# Tuning a nanobody against a ParE-like toxin

The starting design is a 112-residue nanobody set against the helices and a strand of its target, the ParE-like toxin of a type II ParDE toxin-antitoxin system from Sphingobacterium.

Target sequence: MAYTLKLLKRAEDELHHSCEWYDSQKRGLARQFLKELDLQFKFIVKNPELYQIQGQGNLRFSPLKKFPFVVIYWFDEGMKIIYVVSIFHTSREPII

Starting nanobody: EVQLVESGGGLVQAGGSLRLSCVASGITFNSLLNAWYRQPPGNERDWVATILEGGTIWADSVKGRFTVSRDNAKNTLYLQMNSLEPEDTATYYCWDAQYDIWGQGTLVTVSS

A model of the two together, with the target as the first chain:
């Protein structure tokens, strides 16, 4: 059974702001970012336990390869839900 | 063969509404990430909205006026456009992140 992925409010806001910023900077950059994010989300859905728990709250950190972002998530094995709490820019201070 | 086909464009008065459809063949829309883009005449293609299984995000210029949905049974992505403004005039494209493909586009013209 496949996991369902959900973005929590903070991750949703961060994704929105990143898409707006990249779209304003260069043609196609927001698209490249979204493509890389989709690949990373698919990898997490198939392997939610692969990334070690770091910090508090059972959070796991999954870095993008070509963009300076980390997907911060936890998952509920019983419900088969992955909760993305942040799509975090690595040059910023962690909020979680 | 993998294909996306947009439809539903046309001429509409400012303040009006349109519903665009994007039908996929050769793939199924995946549950993670699809998007709508638009290209105003003489301009570059701009991001409009992204749909994920976990939610929807919007460009600031369309927030509150457009809604994206996906019907997996019909393999179709929708863009409901309300309160249209002349600035919304563009060719609208759907995009699938997995295959990085576009449809042919559908023209929306909003007259004042």
């Amino acid at each position: 059974m496949a996991y369902t992925l959900k973005l929590l409010k903070r991750a949703e806001d961060e994704l929105h702001h990143s898409c707006e910023w990249y779209d304003s900077q260069k043609r196609g950059l927001a698209r490249q970012f979204l493509k890389e994010l989709d690949l990373q989300f698919k990898f997490i859905v198939k392997n939610p336990e692969l990334y070690q728990i770091q910090g508090q709250g059972n959070l796991r950190f999954s870095p993008l390869k070509k963009f300076p972002f980390v997907v911060i998530y936890w998952f509920d094995e019983g419900m088969k839900i992955i909760y993305v709490v942040s799509i975090f820019h690595t040059s910023r201070e962690p909020i979680i | 063969e993998v294909q996306l086909v947009e439809s539903g464009g046309g001429l509409v008065q400012a303040g009006g509404s349109l519903r665009l459809s994007c039908v996929a063949s050769g793939i199924t829309f995946n549950s993670l990430l699809n998007a709508w883009y638009r290209q105003p005449p003489g301009n570059e293609r701009d991001w409009v909205a992204t749909i994920l299984e976990g939610g929807t995000i919007w460009a600031d210029s369309v927030k509150g006026r457009f809604t994206v949905s996906r019907d997996n049974a019909k393999n179709t992505l929708y863009l409901q456009m309300n309160s249209l403004e002349p600035e919304d005039t563009a060719t609208y494209y759907c995009w699938d992140a997995q295959y990085d493909i576009w449809g042919q586009g559908t023209l929306v013209t909003v007259s004042s």

All structures and effects here come from comparing computed models, and none is measured. Numbering runs sequentially along each chain, without an antibody scheme.

The binder's CDR1 rests on target Leu34, Asp38, Phe41 and Lys42. CDR2 reaches from the target strand carrying Leu5 and Leu7 to helical Leu15 and His16, while CDR3 lies along target Arg31 to Lys42. The framework joins in, with binder Trp47 covering target Cys19, Glu20 and Asp23. Each step alters the parent sequence, the best design so far, and is judged against it.

## Step 1

Is the Leu32→Tyr + Ile57→Asp variant predicted to improve on the parent sequence?

Result: No, it is a large step backward, with no reliable modelled pose. In the parent, Leu32 in CDR1 packs against target Phe41 and Lys42, and Ile57 in CDR2 against target Leu15 and His16. Tyrosine may crowd the first patch, and aspartate may bury a charge in the second, but either could be responsible.

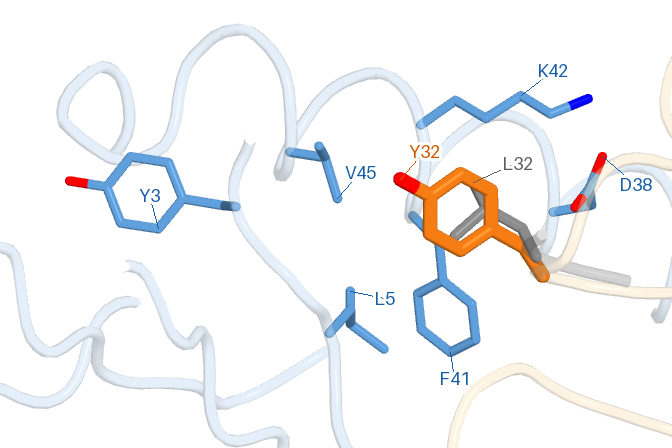
Binder Leu32→Tyr near target Phe41, Lys42 and Val45, with the old side chain gray, the new one orange and target residues blue. Throughout, dashed lines are the polar contacts of just the one model drawn; only those that persist from model to model count as bonds in the text.

## Step 2

What does Gln98→Glu do to the predicted affinity?

Result: Nothing meaningful. This CDR3 residue trades a hydrogen bond with target Lys42 for a salt bridge and still leans against it. The attraction may be offset by the cost of stripping water from the charges, or by nearby target Asp38.

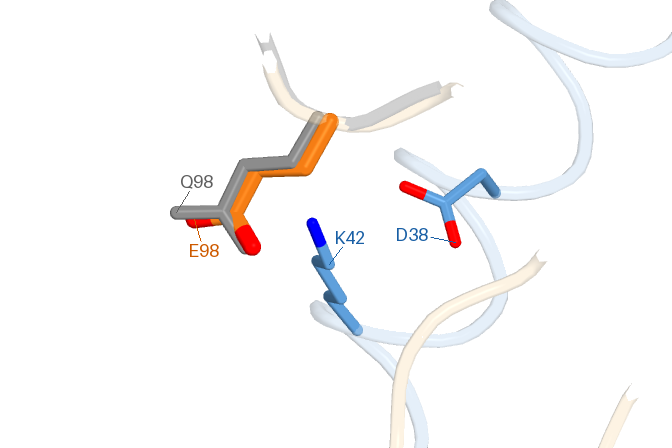
Binder Gln98→Glu with target Asp38 and Lys42.

## Step 3

Is the predicted effect of Gly55→Ser enhancing, neutral or detrimental?

Result: Strongly enhancing. The CDR2 glycine only grazes target Glu12, whereas serine hydrogen-bonds to it and packs against both it and target Leu7. A small hydroxyl side chain appears to fill a gap while giving the carboxylate a partner. Binder Leu52 also gains contact with target Phe41, while binder Glu53 loosens from target Thr4. Ser55 enters the parent sequence.

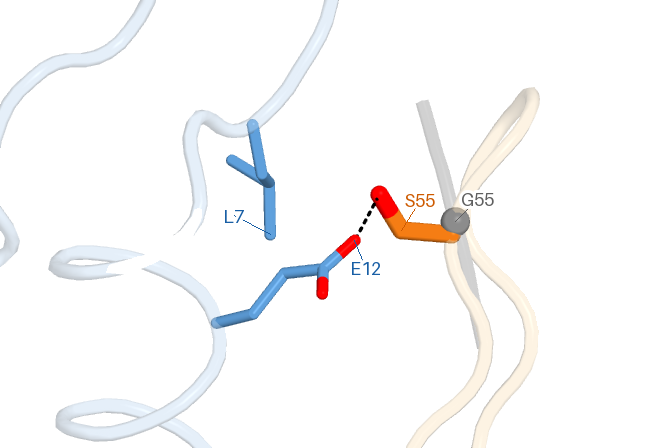
Binder Gly55→Ser with target Leu7 and Glu12.

## Step 4

Should Ile57→Phe + Asp100→Glu give a better predicted binder than the parent?

Result: No, a far worse one, whose placement is uncertain. Parent Ile57 now nestles against target Leu15, His16 and Cys19, where a ring may not fit. Asp100 in CDR3 forms salt bridges with target Arg31 and Lys35, and glutamate keeps the charge but could overreach. The two effects cannot be separated.

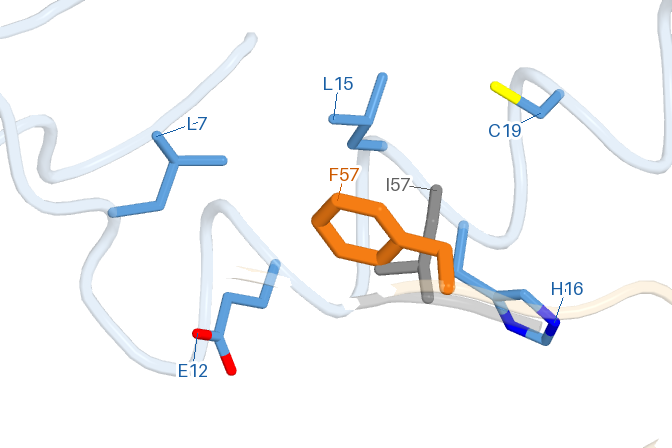
Binder Ile57→Phe among target Glu12, Leu15, His16 and Cys19.

## Step 5

How does predicted affinity respond to Ser31→Ala + Ile57→Val + Gln98→Ala?

Result: It holds steady. CDR1 position 31 only brushes the target before and after. Val57 keeps target Leu15 and His16, exchanging Cys19 for Glu12, and Ala98 gives up the hydrogen bond to target Lys42. That bond seems dispensable, unless the substitutions offset one another. The parent stays.

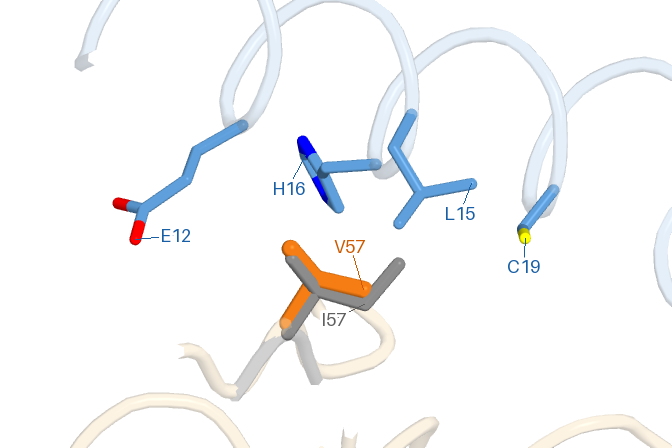
Binder Ile57→Val with target Glu12, Leu15, His16 and Cys19.

## Step 6

How would you classify Leu33→Ile + Ala97→Leu for predicted affinity: enhancing, neutral or detrimental?

Result: Severely detrimental, leaving no dependable pose. Parent Leu33 in CDR1 packs against target Leu34 and Asp38, and its backbone hydrogen-bonds to Asp38. Ala97 in CDR3 also touches that aspartate. Isoleucine only rearranges leucine's atoms, so the added bulk at 97 is the likelier culprit, though this pair cannot prove it.

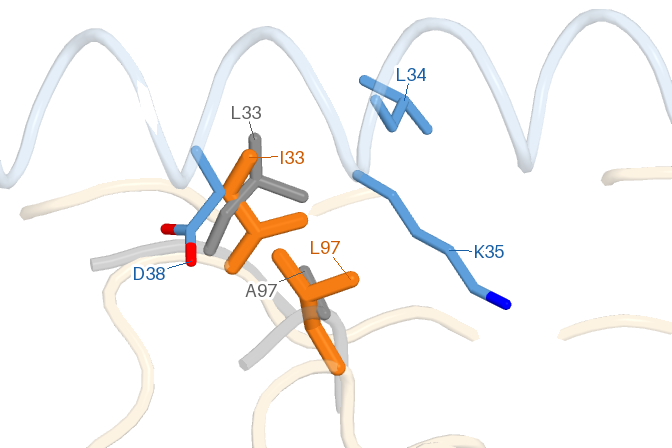
Binder Leu33→Ile + Ala97→Leu beside target Leu34, Lys35 and Asp38.

## Step 7

Is Leu33→Thr predicted to be an improvement?

Result: No, it is roughly equal. Threonine keeps the backbone bond to target Asp38 and adds a side-chain hydrogen bond to it. It loses target Leu34, which binder Thr50 now touches. The polar gain may simply balance the lost hydrophobic packing, and Leu33 remains.

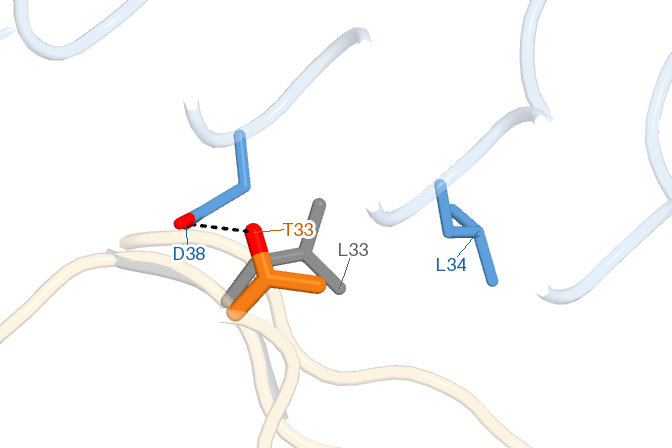
Binder Leu33→Thr with target Leu34 and Asp38.

## Step 8

What happens to predicted affinity with Ser31→Ile + Leu32→Arg + Asp100→Gln?

Result: It falls sharply, and the binder cannot be placed with confidence. Ser31 has little contact to lose. Arginine, however, replaces the leucine on target Phe41 with a positive charge beside target Lys42, and neutral glutamine cannot keep the salt bridges to target Arg31 and Lys35. Both are plausible causes.

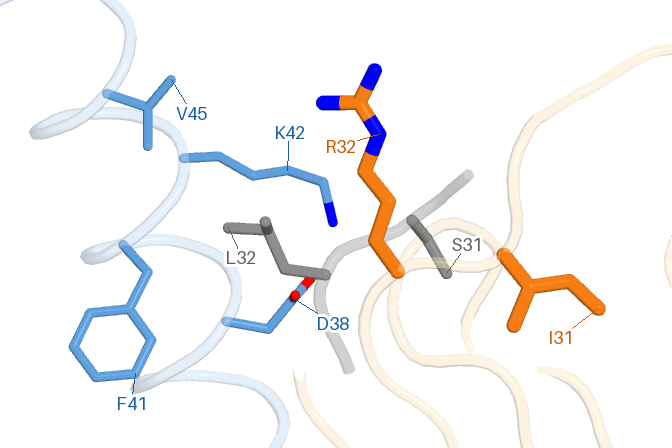
Binder Leu32→Arg + Ser31→Ile, laid onto the parent's pose, near target Asp38, Phe41 and Lys42.

## Step 9

Do the predictions class Ser31→Glu + Ser55→Val as enhancing, neutral or detrimental?

Result: Detrimental. Glu31 finds no lasting partner, where serine skimmed target Lys42. Val55 still touches target Glu12 but loses the hydrogen bond and the contact with target Leu7. Given step 3, the missing hydroxyl is a reasonable explanation, although Glu31 may contribute.

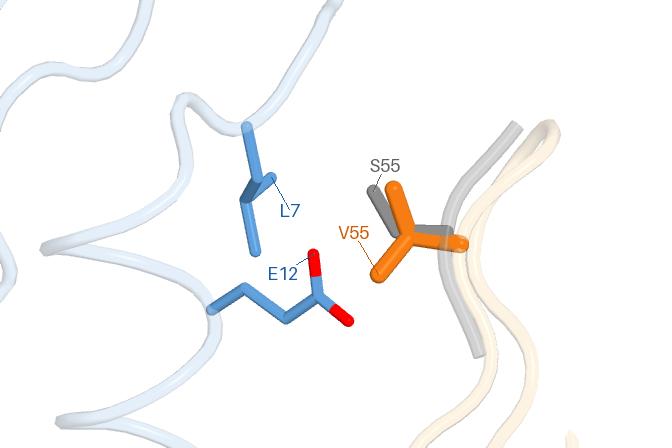
Binder Ser55→Val with target Leu7 and Glu12.

## Step 10

Is Glu53→Ser + Ile57→Val predicted to outdo the parent sequence?

Result: Yes, it is an improvement. Glu53 in CDR2 hardly reaches target Thr4 and Leu5, while serine packs against Leu5 and hydrogen-bonds to its backbone. Val57 keeps target Leu15 and His16 but releases Cys19. A short hydrogen-bonding side chain plausibly suits the strand's edge, though neither substitution is tested alone. Both are carried forward.

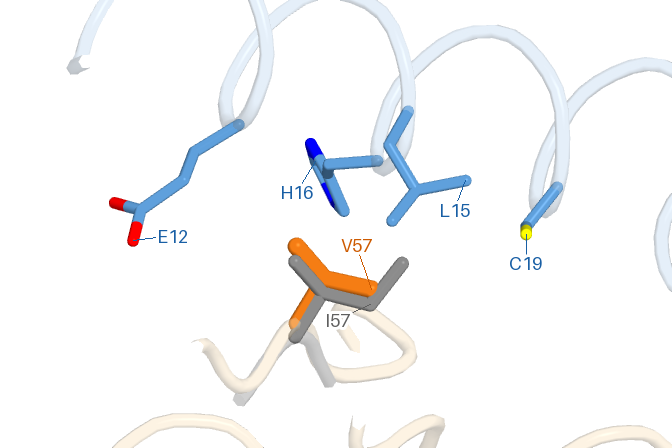
Binder Ile57→Val beside target Glu12, Leu15, His16 and Cys19.

## Step 11

What does Leu33→Phe + Asp100→Trp do to the modelled affinity?

Result: It lowers it greatly, and no convincing pose emerges. Phenylalanine may be too large for leucine's place against target Leu34 and Asp38. Tryptophan adds bulk and removes the charge that pairs with target Arg31 and Lys35. Either could upset the fit along this helix.

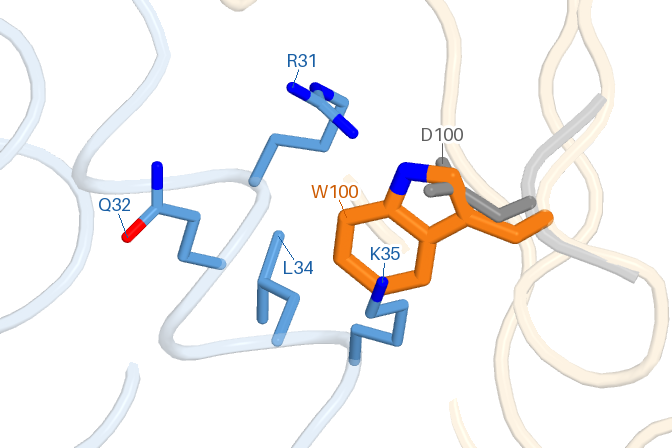
Binder Asp100→Trp, laid onto the parent's pose, near target Arg31, Leu34 and Lys35.

## Step 12

Is Leu33→Ile + Gln98→Ser expected to be enhancing, neutral or detrimental for affinity?

Result: Neutral. Ile33 preserves leucine's contacts and adds target Leu37. Ser98 hydrogen-bonds to target Asp38 and Lys42, but loses glutamine's packing against the lysine. These exchanges seem to balance, and the parent stays. Tolerance of Ile33 here strengthens the suspicion of Leu97 in step 6.

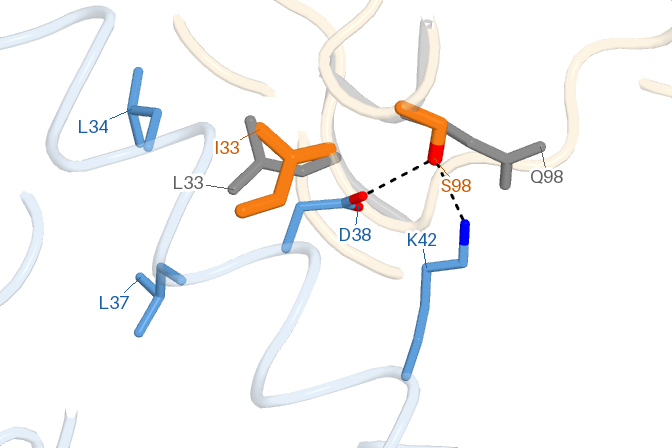
Binder Leu33→Ile + Gln98→Ser with target Leu34, Leu37, Asp38 and Lys42.

## Step 13

Is the Leu33→Arg + Leu52→Ile variant predicted to beat its parent?

Result: No, it is far worse, with no trustworthy pose. Arginine might seem a partner for target Asp38, but it puts a long, charged side chain where leucine meets target Leu34, close to target Lys35. In CDR2, isoleucine's earlier branch could disturb Leu52's fit against target Phe41. The blame cannot be assigned.

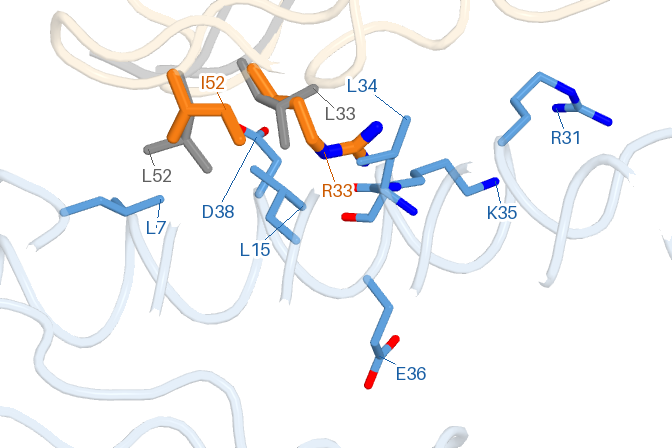
Binder Leu52→Ile + Leu33→Arg, laid onto the parent's pose, near target Leu7, Leu15, Leu34 and Asp38.

## Step 14

What does Ser31→Ala alone do to predicted affinity?

Result: Nothing of note. In the current parent, Ser31 hydrogen-bonds to target Lys42, while alanine makes no consistent contact. A bond at the rim probably adds little because water can replace it. Ser31 stays.

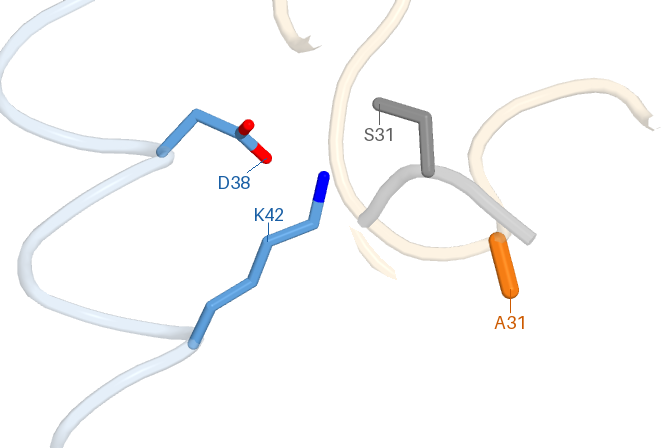
Binder Ser31→Ala near target Asp38 and Lys42.

## Step 15

Taken alone, is Leu33→Ile enhancing, neutral or detrimental in the predictions?

Result: Neutral. Isoleucine again keeps target Leu34 and Asp38 and reaches Leu37, and the backbone of binder Leu32 gains a hydrogen bond to Asp38. Extra contacts need not mean stronger predicted binding, and the parent is unchanged.

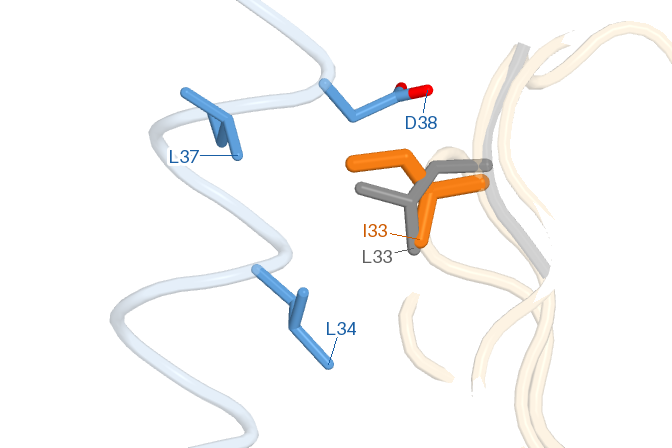
Binder Leu33→Ile with target Leu34, Leu37 and Asp38.

## Step 16

Is Asn30→Asp + Leu33→Ile + Trp58→Tyr predicted to improve on the parent sequence?

Result: Yes, it is better. Ile33 repeats the contacts of step 15, while binder Thr50 gains target Leu34 and binder Leu52 gains target Leu15. Asp30 in CDR1 only grazes target Lys42, as asparagine does, and Tyr58 in CDR2 keeps tryptophan's backbone bond to target His16. Since Ile33 alone is neutral, the gain presumably involves the other substitutions, but their own contacts do not explain it. All three are kept.

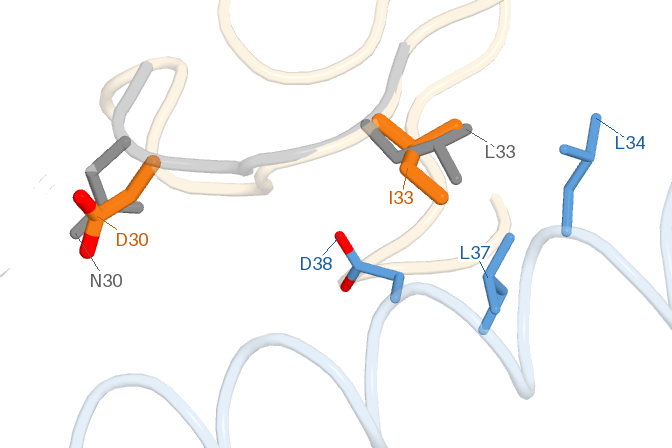
Binder Leu33→Ile + Asn30→Asp, shown with target Leu34, Leu37 and Asp38.

## The resulting design

The best design is the step 16 variant, carrying Asn30→Asp + Leu33→Ile + Glu53→Ser + Gly55→Ser + Ile57→Val + Trp58→Tyr. It is predicted to bind far better than the start, and its interface is modelled with confidence.

Final nanobody: EVQLVESGGGLVQAGGSLRLSCVASGITFDSLINAWYRQPPGNERDWVATILSGSTVYADSVKGRFTVSRDNAKNTLYLQMNSLEPEDTATYYCWDAQYDIWGQGTLVTVSS

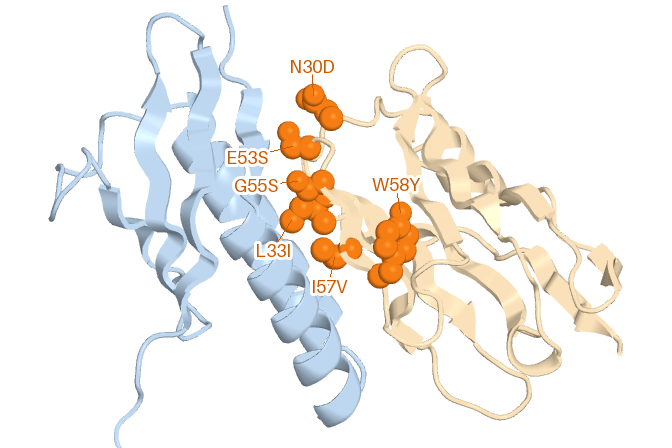
The whole final complex, with the target pale blue, the binder pale orange and side chains that differ from the start as orange spheres.

## What this target wants

The predictions favor small hydrogen-bonding side chains in CDR2. Binder Ser55, facing target Glu12 and Leu7, has the clearest support, and Ser53 against the backbone of target Leu5 belongs to an improving pair.

They also favor modest aliphatic side chains on the hydrophobic patches: binder Leu32 and Leu52 against target Phe41, valine or isoleucine at binder 57 against target Leu15 and His16, and isoleucine or leucine at binder 33 against target Leu34, where threonine is also tolerated. Binder Asp100 is worth keeping opposite target Arg31 and Lys35, as is the small Ala97 beside target Asp38. Binder Trp47, Asp60, Trp95 and Trp102 also support the interface but are untested.

Binder position 98 accepts several side chains, and 31 accepts alanine, without predicted gain. The things to avoid appear to be rings or charges at binder 32, 33 and 57, bulk at 97, and replacing Asp100. Every such variant fares far worse in the models, but each carries several substitutions, so these warnings remain inferences.